The target is a TetR family transcriptional regulator from Alphaproteobacteria, with the sequence MTTKAPPPPRQRKERKDNADRRRKQLIEATLRSVVENGLSRTTLATVANAAGLSQGVAVFYFKSKDMLLAAALEYQYSIYADTWRNAVAEAGAEPAERLAALIRADFSPVVCNREALAVWFSFWGEASFRPRYAESARDFDVQRGAALYELCRELLPNASETEARDVAFCIDSLTDGFWQKLYLTPESFSIEEGLRLTMAHLRMVFPAHKTTFAD

The starting design is a 65-residue minibinder with the sequence MITEEEVRAIMRKYGFKPDSIDEAIDMAFEVANDDDDDDDDDDDDDDAQRQVRALFAELRRAARR

The two are predicted to dock like this:
Amino acid sequence: MTTKAPPPPRQRKERKDNADRRRKQLIEATLRSVVENGLSRTTLATVANAAGLSQGVAVFYFKSKDMLLAAALEYQYSIYADTWRNAVAEAGAEPAERLAALIRADFSPVVCNREALAVWFSFWGEASFRPRYAESARDFDVQRGAALYELCRELLPNASETEARDVAFCIDSLTDGFWQKLYLTPESFSIEEGLRLTMAHLRMVFPAHKTTFAD
Amino acid sequence: MITEEEVRAIMRKYGFKPDSIDEAIDMAFEVANDDDDDDDDDDDDDDAQRQVRALFAELRRAARR
């Protein structure tokens, strides 16, 4: 029986990586449960069972349902942020191409699907009663808002800061509105229509860049 | 300065079965090595949540010896 001092730095890193992997396993099970059972019927017990773990282990990793749900929301945000950030990074240097890539990412299958939308609208429906959800979203919202604002400043060099900020806010709000239509009325509104209408709006706001925002 | 045997013994004391210990052991080491930043839950912890909080406290105390 060998007793050791605190694990060597490499062993500690491996344990942290394994703990992070278990945490992610529970988070992913949580997102599935929100889709299948709704947010109100998602519990530490149902998530643990879906992950093949005991409730005690789930409580060990996430002290409460509220903390588990907030972590799941943060994970959802990270997938969303990675998707639009990667699209912008791959689009090259031109600001109109970067904005078009950001918008196309919002309508891509990775982030714009029935399951993802169900998660978003479940959490947004509870946001006013759960301050921890706002905390989970804060950095992601700031980063996306800044990215949109910077693109609008580059595309409207003669506009005031207030005008660029308003345009960026309206673009972000418009895509949220189309996500809502996709979620609430999927039989009468499509991803293709949402993308088409957003690009049509961008052609109106940025007429010098119409070819970049073509259908 | 806590060993895996000590962590497992503490977890058994709190009712974890062998399979659950294996699944949670890496997190238990992270808790033991963390600064004592106990972000308490609101209000109405059930018995399981109170037991986990006590377990965390014991892991931290054992690591600091």

The site spans three stretches of the target: the N-terminal tail from Thr2 to Pro7, a helical segment from Arg15 to Arg23, and a run of helix and loop from Leu53 to Ser64. Every structure here is computed, and every effect is judged from a predicted interface rather than measured. Each mutant is made from the working design, the best so far, and compared with it. That is initially the starting design, which cannot be placed on the target with confidence.

Do S20A and A24K together reduce the binder's predicted affinity for the target? Yes, predicted affinity decreases. Both mutations lie in the binder's second helix, where one removes a hydroxyl and the other adds a long, positive side chain. Neither design has a reliable pose, so there are no contacts to explain the decline.

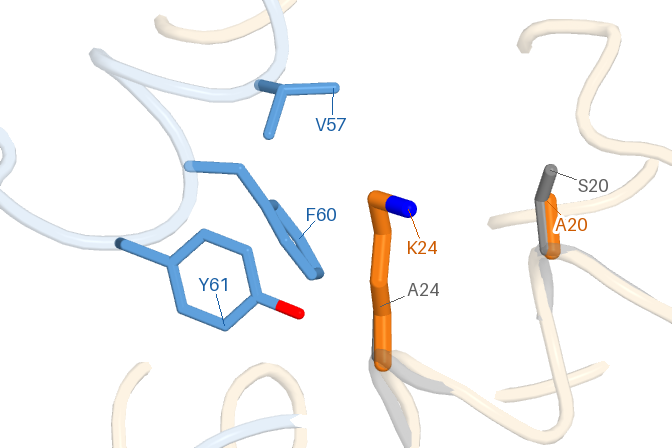
S20A and A24K near the target's Val57, Phe60 and Tyr61, with the old binder laid onto the new pose, old side chains gray, new ones orange and target residues blue. Dashes in these pictures mark polar contacts in a single prediction; the text counts only contacts that most of the models share.

Would the mutant with F29Y and L59F be a stronger or a weaker candidate for binding? Weaker, by the prediction. It adds a hydroxyl to a ring in the binder's second helix and swaps a leucine for a ring in the third. Its placement is still uncertain, and neither mutation can be singled out.

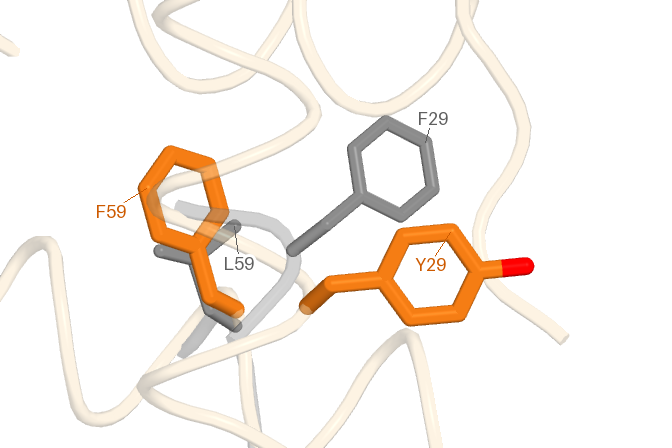
F29Y and L59F, with the old binder laid onto the new pose and no target residue near enough to draw.

Does pairing A24M with M27G compromise predicted binding? It doesn't; it greatly strengthens it. The binder now settles into a definite pose, with Met24 of its second helix lying against the target's Val57 and Phe60. Gly27, about a turn along, only grazes the target's Ala19, Phe60 and Tyr61.

A flexible, nonpolar methionine suits this hydrophobic patch, and removing the side chain at 27 may let the helix come close enough to use it. The two mutations arrive together, so they share the credit, and both enter the working design.

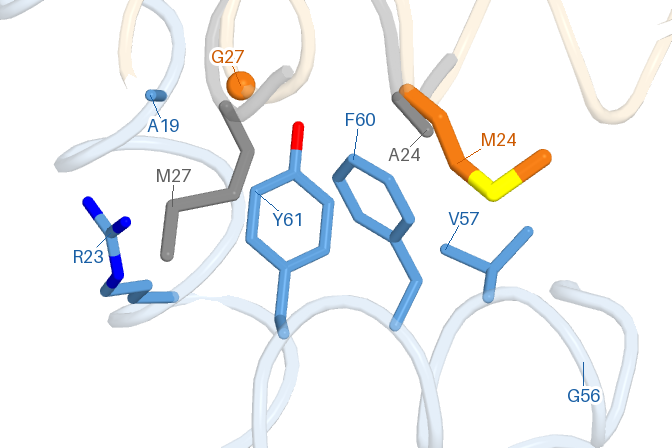
A24M and M27G with the target's Ala19, Val57, Phe60 and Tyr61.

Do M24I and A28V reduce how well the binder is expected to hold onto the target? Yes, the predicted hold is much reduced. In the working design, the binder's Met24 touches the target's Val57 and Phe60, and its Ala28 also rests on Phe60. The mutant has no dependable pose. Both new residues branch right beside the backbone, which may crowd a close fit and is less favorable in a helix, though either could be responsible.

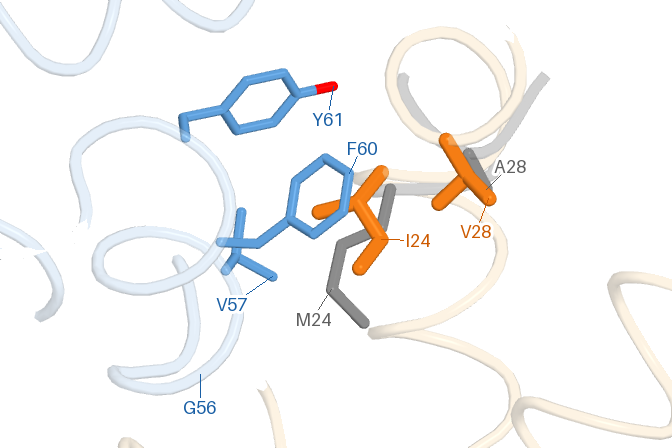
M24I and A28V with the target's Gly56, Val57, Phe60 and Tyr61.

If we make M1Y and S20W, do we lose predicted affinity? Yes, it falls. At the binder's N-terminus, Tyr1 keeps methionine's contacts with the target's Lys4, Ala5 and Pro6 and adds Pro7. In the second helix, Trp20 trades serine's hydrogen bond to the target's Ser54 for packing against Ser54 and Gly56.

Other contacts shift too. The binder's Glu23 leaves the target's Arg22 and hydrogen-bonds to Ser54, while the binder's Met11 and Met24 pick up the target's Phe60 and Gly56, respectively. The added packing may not repay the disturbed polar contacts, but the effects of the two mutations cannot be separated.

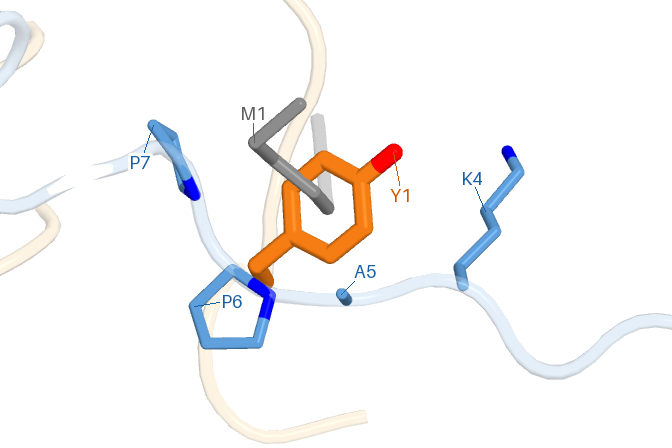
M1Y with the target's Lys4, Ala5, Pro6 and Pro7.

Gain, loss or no change from E4W? A large predicted loss. Glu4, in the binder's first helix, forms a salt bridge with the target's Arg15, and with tryptophan there the binder can no longer be placed reliably. This single mutation suggests that the position needs its negative charge, cannot take a bulky ring, or both.

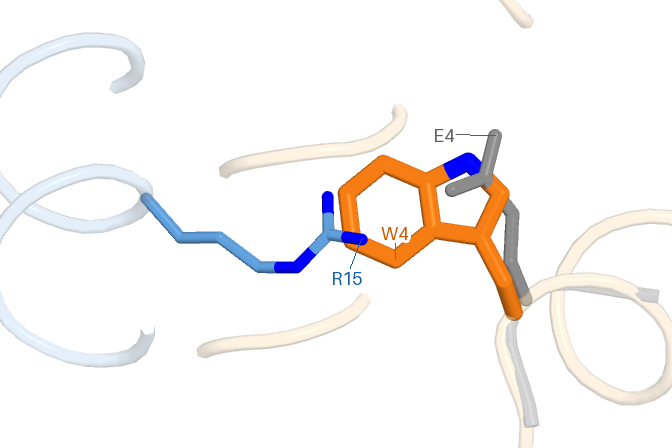
E4W near the target's Arg15, with the mutant laid onto the earlier design's pose.

Do V52E and R65S reduce the binder's predicted affinity? Yes, it drops sharply. Val52, in the binder's third helix, sits against the target's Val59 and Phe60, whereas the binder's terminal Arg65 makes no consistent contact. The mutant loses its defined pose. The cost of pushing a carboxylate against nonpolar side chains makes V52E the likelier cause, although it is not tested alone.

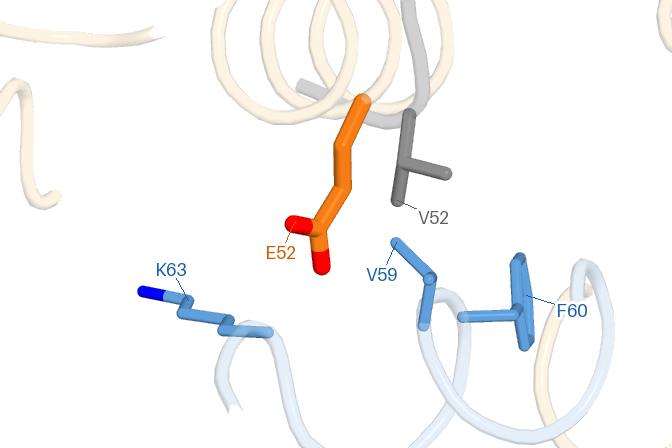
V52E with the target's Val59, Phe60 and Lys63.

Would the E23D mutant be a stronger or a weaker candidate for binding? Stronger, by the prediction. Glu23, in the binder's second helix, lies against the target's Arg22, Leu53 and Val57, with a backbone hydrogen bond to Tyr61. Asp23 keeps all of this and adds a salt bridge to Arg22. The charge is the same, so the benefit probably comes from geometry: one methylene fewer puts the carboxylate where the arginine can pair with it. E23D joins the working design.

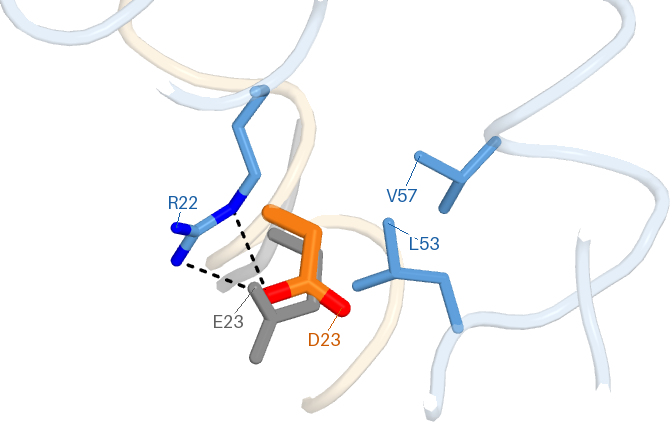
E23D with the target's Arg22, Leu53 and Val57.

Does M24W compromise predicted binding? Yes, severely. The binder's Met24 fits against the target's Val57 and Phe60, but with Trp24 no trustworthy pose remains. Hydrophobicity alone is evidently not enough. A rigid double ring probably cannot fit where a slender chain can bend, a reading that also agrees with the result for the mutant containing isoleucine here.

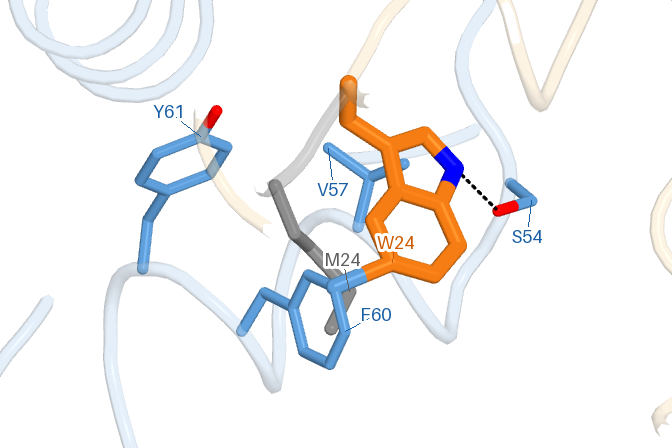
M24W with the target's Ser54, Val57, Phe60 and Tyr61.

Do D23M and D40Y loosen the binder's expected hold on the target? Yes, the predicted hold is far weaker. The binder's Met23 still touches the target's Arg22 and Leu53 and keeps the backbone hydrogen bond to Tyr61, but it loses the salt bridge and the Val57 contact.

In the binder's acidic loop, Tyr40 leans on the target's Lys63, which Asp40 only brushed. The binder's Asp41 gains contact with the target's Ser64, while its Ala48 parts from Val59. Losing the charge pair at 23 is a plausible cause, given the effect of E23D, but D40Y may contribute.

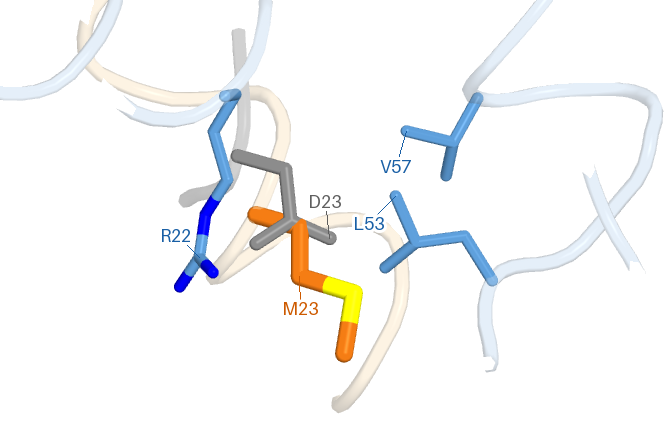
D23M with the target's Arg22, Leu53 and Val57.

If we make S20D and F29Y, do we lose predicted affinity? No, it stays about the same. The binder's Asp20 preserves serine's hydrogen bond to the target's Ser54 and also touches Val57. Its Tyr29 lies against the target's Arg15, just as phenylalanine does. Each replacement seems able to do the old residue's job, and with no clear gain the working design is unchanged.

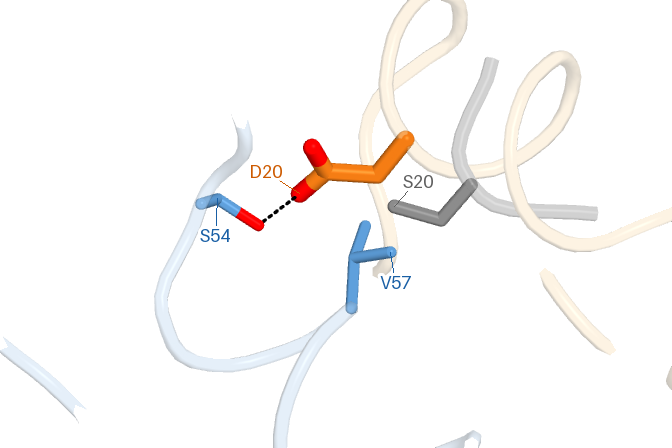
S20D with the target's Ser54 and Val57.

Gain, loss or no change from D26V? A large loss is predicted. Asp26, in the binder's second helix, nestles against the target's Arg15 and Asn18, making a salt bridge to the first and a hydrogen bond to the second. Valine's side chain can make neither, and the pose becomes uncertain. This part of the target appears to need a polar partner.

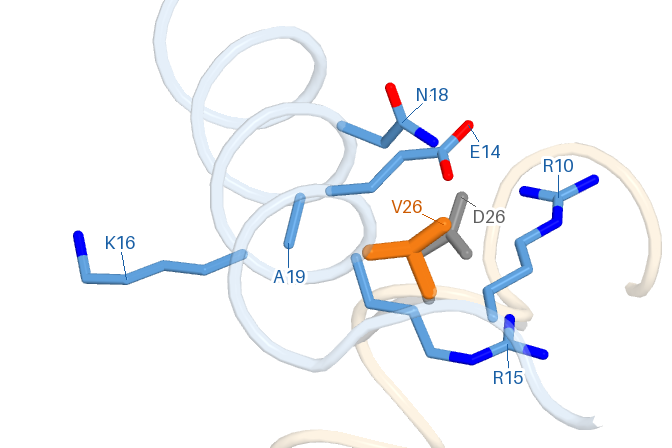
D26V near the target's Arg15, Asn18 and Ala19, with the mutant laid onto the earlier design's pose.

Do E4W and D26N together reduce the binder's predicted affinity? Yes, it decreases greatly. The mutations remove both of the binder's salt bridges to the target's Arg15, and no reliable pose survives. Asparagine could in principle still hydrogen-bond to the target's Asn18. Since E4W is already very damaging alone, this mutant cannot tell us whether a neutral amide would serve at 26.

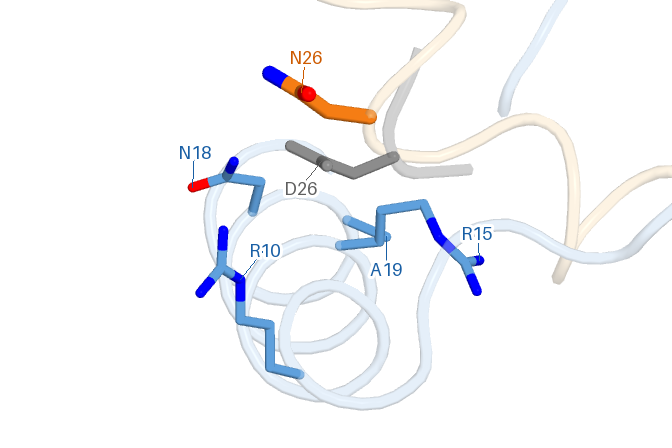
D26N with the target's Arg15, Asn18 and Ala19.

Would the mutant with F16S and E30W be a stronger or a weaker candidate for binding? Much weaker, by the prediction. The binder's loop residue Phe16 only skims the target's Gly56, and Ser16 has no lasting contact. In the binder's second helix, Glu30 forms a salt bridge with the target's Arg23, despite lying near the like charge of the target's Asp20. Trp30 gives up that bridge and rests on the target's Lys16.

The lost charge pair may outweigh any relief from repulsion. Removing Phe16 could also weaken the binder's own fold, so the cause remains open.

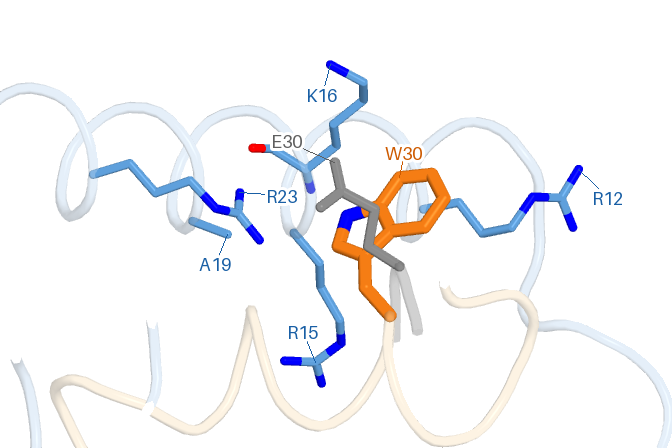
E30W with the target's Lys16, Ala19 and Arg23.

Does V52I compromise predicted binding? No, it is predicted to stay essentially intact. Like valine, the binder's Ile52 presses on the target's Val59 and Phe60, and the binder's Phe56 now reaches the target's Lys63. There seems to be room for an extra carbon when the side chain stays nonpolar, but no clear reward. The working design keeps valine.

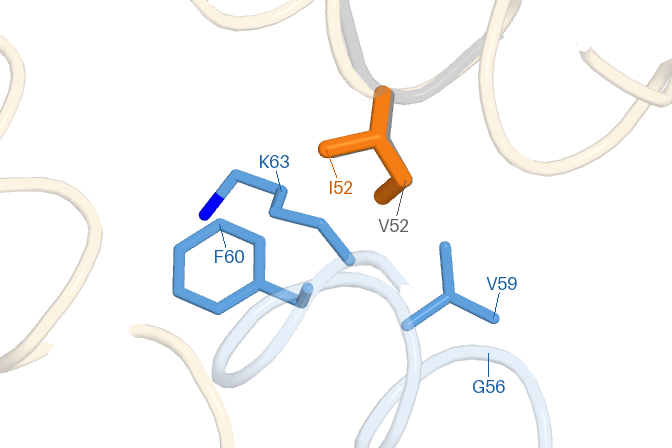
V52I with the target's Val59, Phe60 and Lys63, with the old binder laid onto the new pose.

Do D43E and A48L reduce how well the binder is expected to hold on? No, the predicted hold becomes firmer. Position 43, in the binder's acidic loop, has no stable target contact with either residue. In the third helix, Ala48 touches only the target's Val59, whereas Leu48 spreads across Gln55, Gly56 and Val59. The binder's neighboring Gln49 also gains contact with Val59.

Leucine favors helices and can cover the surface that the target's Gly56 leaves open. That makes A48L the likelier source of the gain, though no mutant isolates it. Both mutations are carried forward.

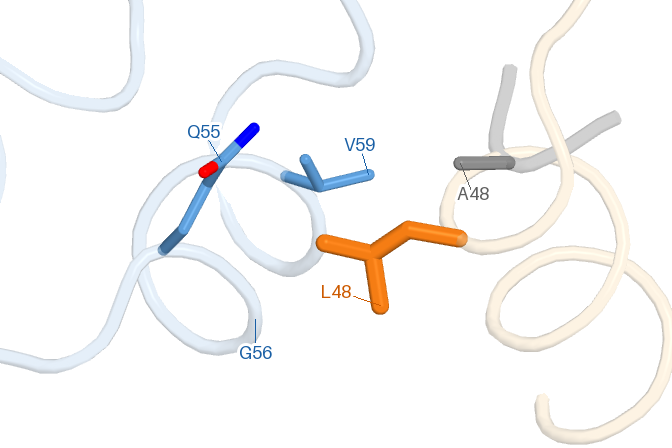
A48L with the target's Gln55, Gly56 and Val59.

If we make F56R and A62V, do we lose predicted affinity? No, it is roughly unchanged. In the binder's third helix, Arg56 retains phenylalanine's contact with the target's Phe60 and adds a hydrogen bond to that residue's backbone, but it brings a positive charge close to the target's Lys63. Position 62 stays off the interface.

Elsewhere, the binder's Phe16 and Val31 settle against the target's Gly56 and Phe60, respectively, and its Asp38 pairs with Lys63. The new attractions and the repulsion may cancel. Neither mutation is kept.

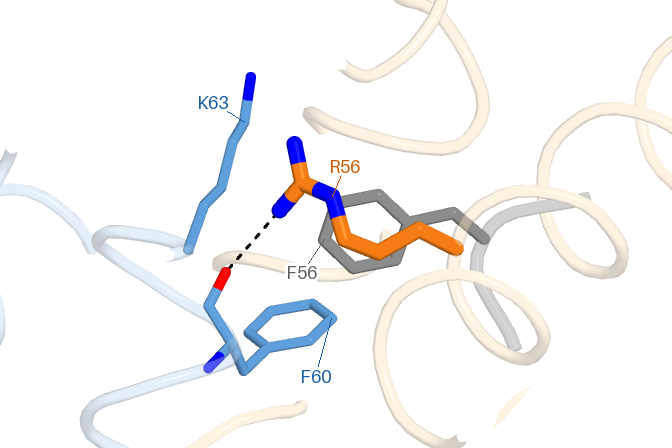
F56R with the target's Phe60 and Lys63.

The best design overall carries E23D, A24M, M27G, D43E and A48L. It has a confidently modelled interface and is predicted to bind far better than the starting design. Its sequence is MITEEEVRAIMRKYGFKPDSIDDMIDGAFEVANDDDDDDDDDEDDDDLQRQVRALFAELRRAARR

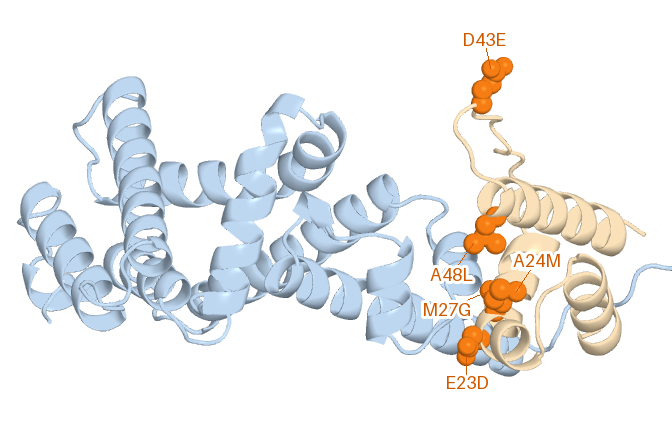
The final complex, with the target pale blue, the binder pale orange and the side chains that differ from the start as orange spheres.

The predictions favor a binder that closely covers the target's hydrophobic patch at Val57, Val59 and Phe60. That calls for a flexible methionine at binder position 24, with the small Gly27 and Ala28 beside it, and for leucine at 48 and valine or isoleucine at 52. The binder's Leu55 and Phe56 complete the cover over Phe60, although arginine appears tolerable at 56.

Around this patch, they favor acidic side chains facing the target's arginines: the binder's Glu4 and Asp26 for Arg15, Asp23 for Arg22, and probably Glu30 for Arg23. Serine or aspartate at binder position 20 supplies a hydrogen bond to the target's Ser54, and an aromatic ring at 29 lies against Arg15. The binder's Met1 and Thr3 meet the target's tail, but their importance is not established.

The predictions argue against tryptophan at 4 or 24 and against replacing the arginine-facing acids with nonpolar residues. Less certainly, since these mutations come in pairs, they also disfavor branching next to the backbone at 24 and 28, and a charge at 52.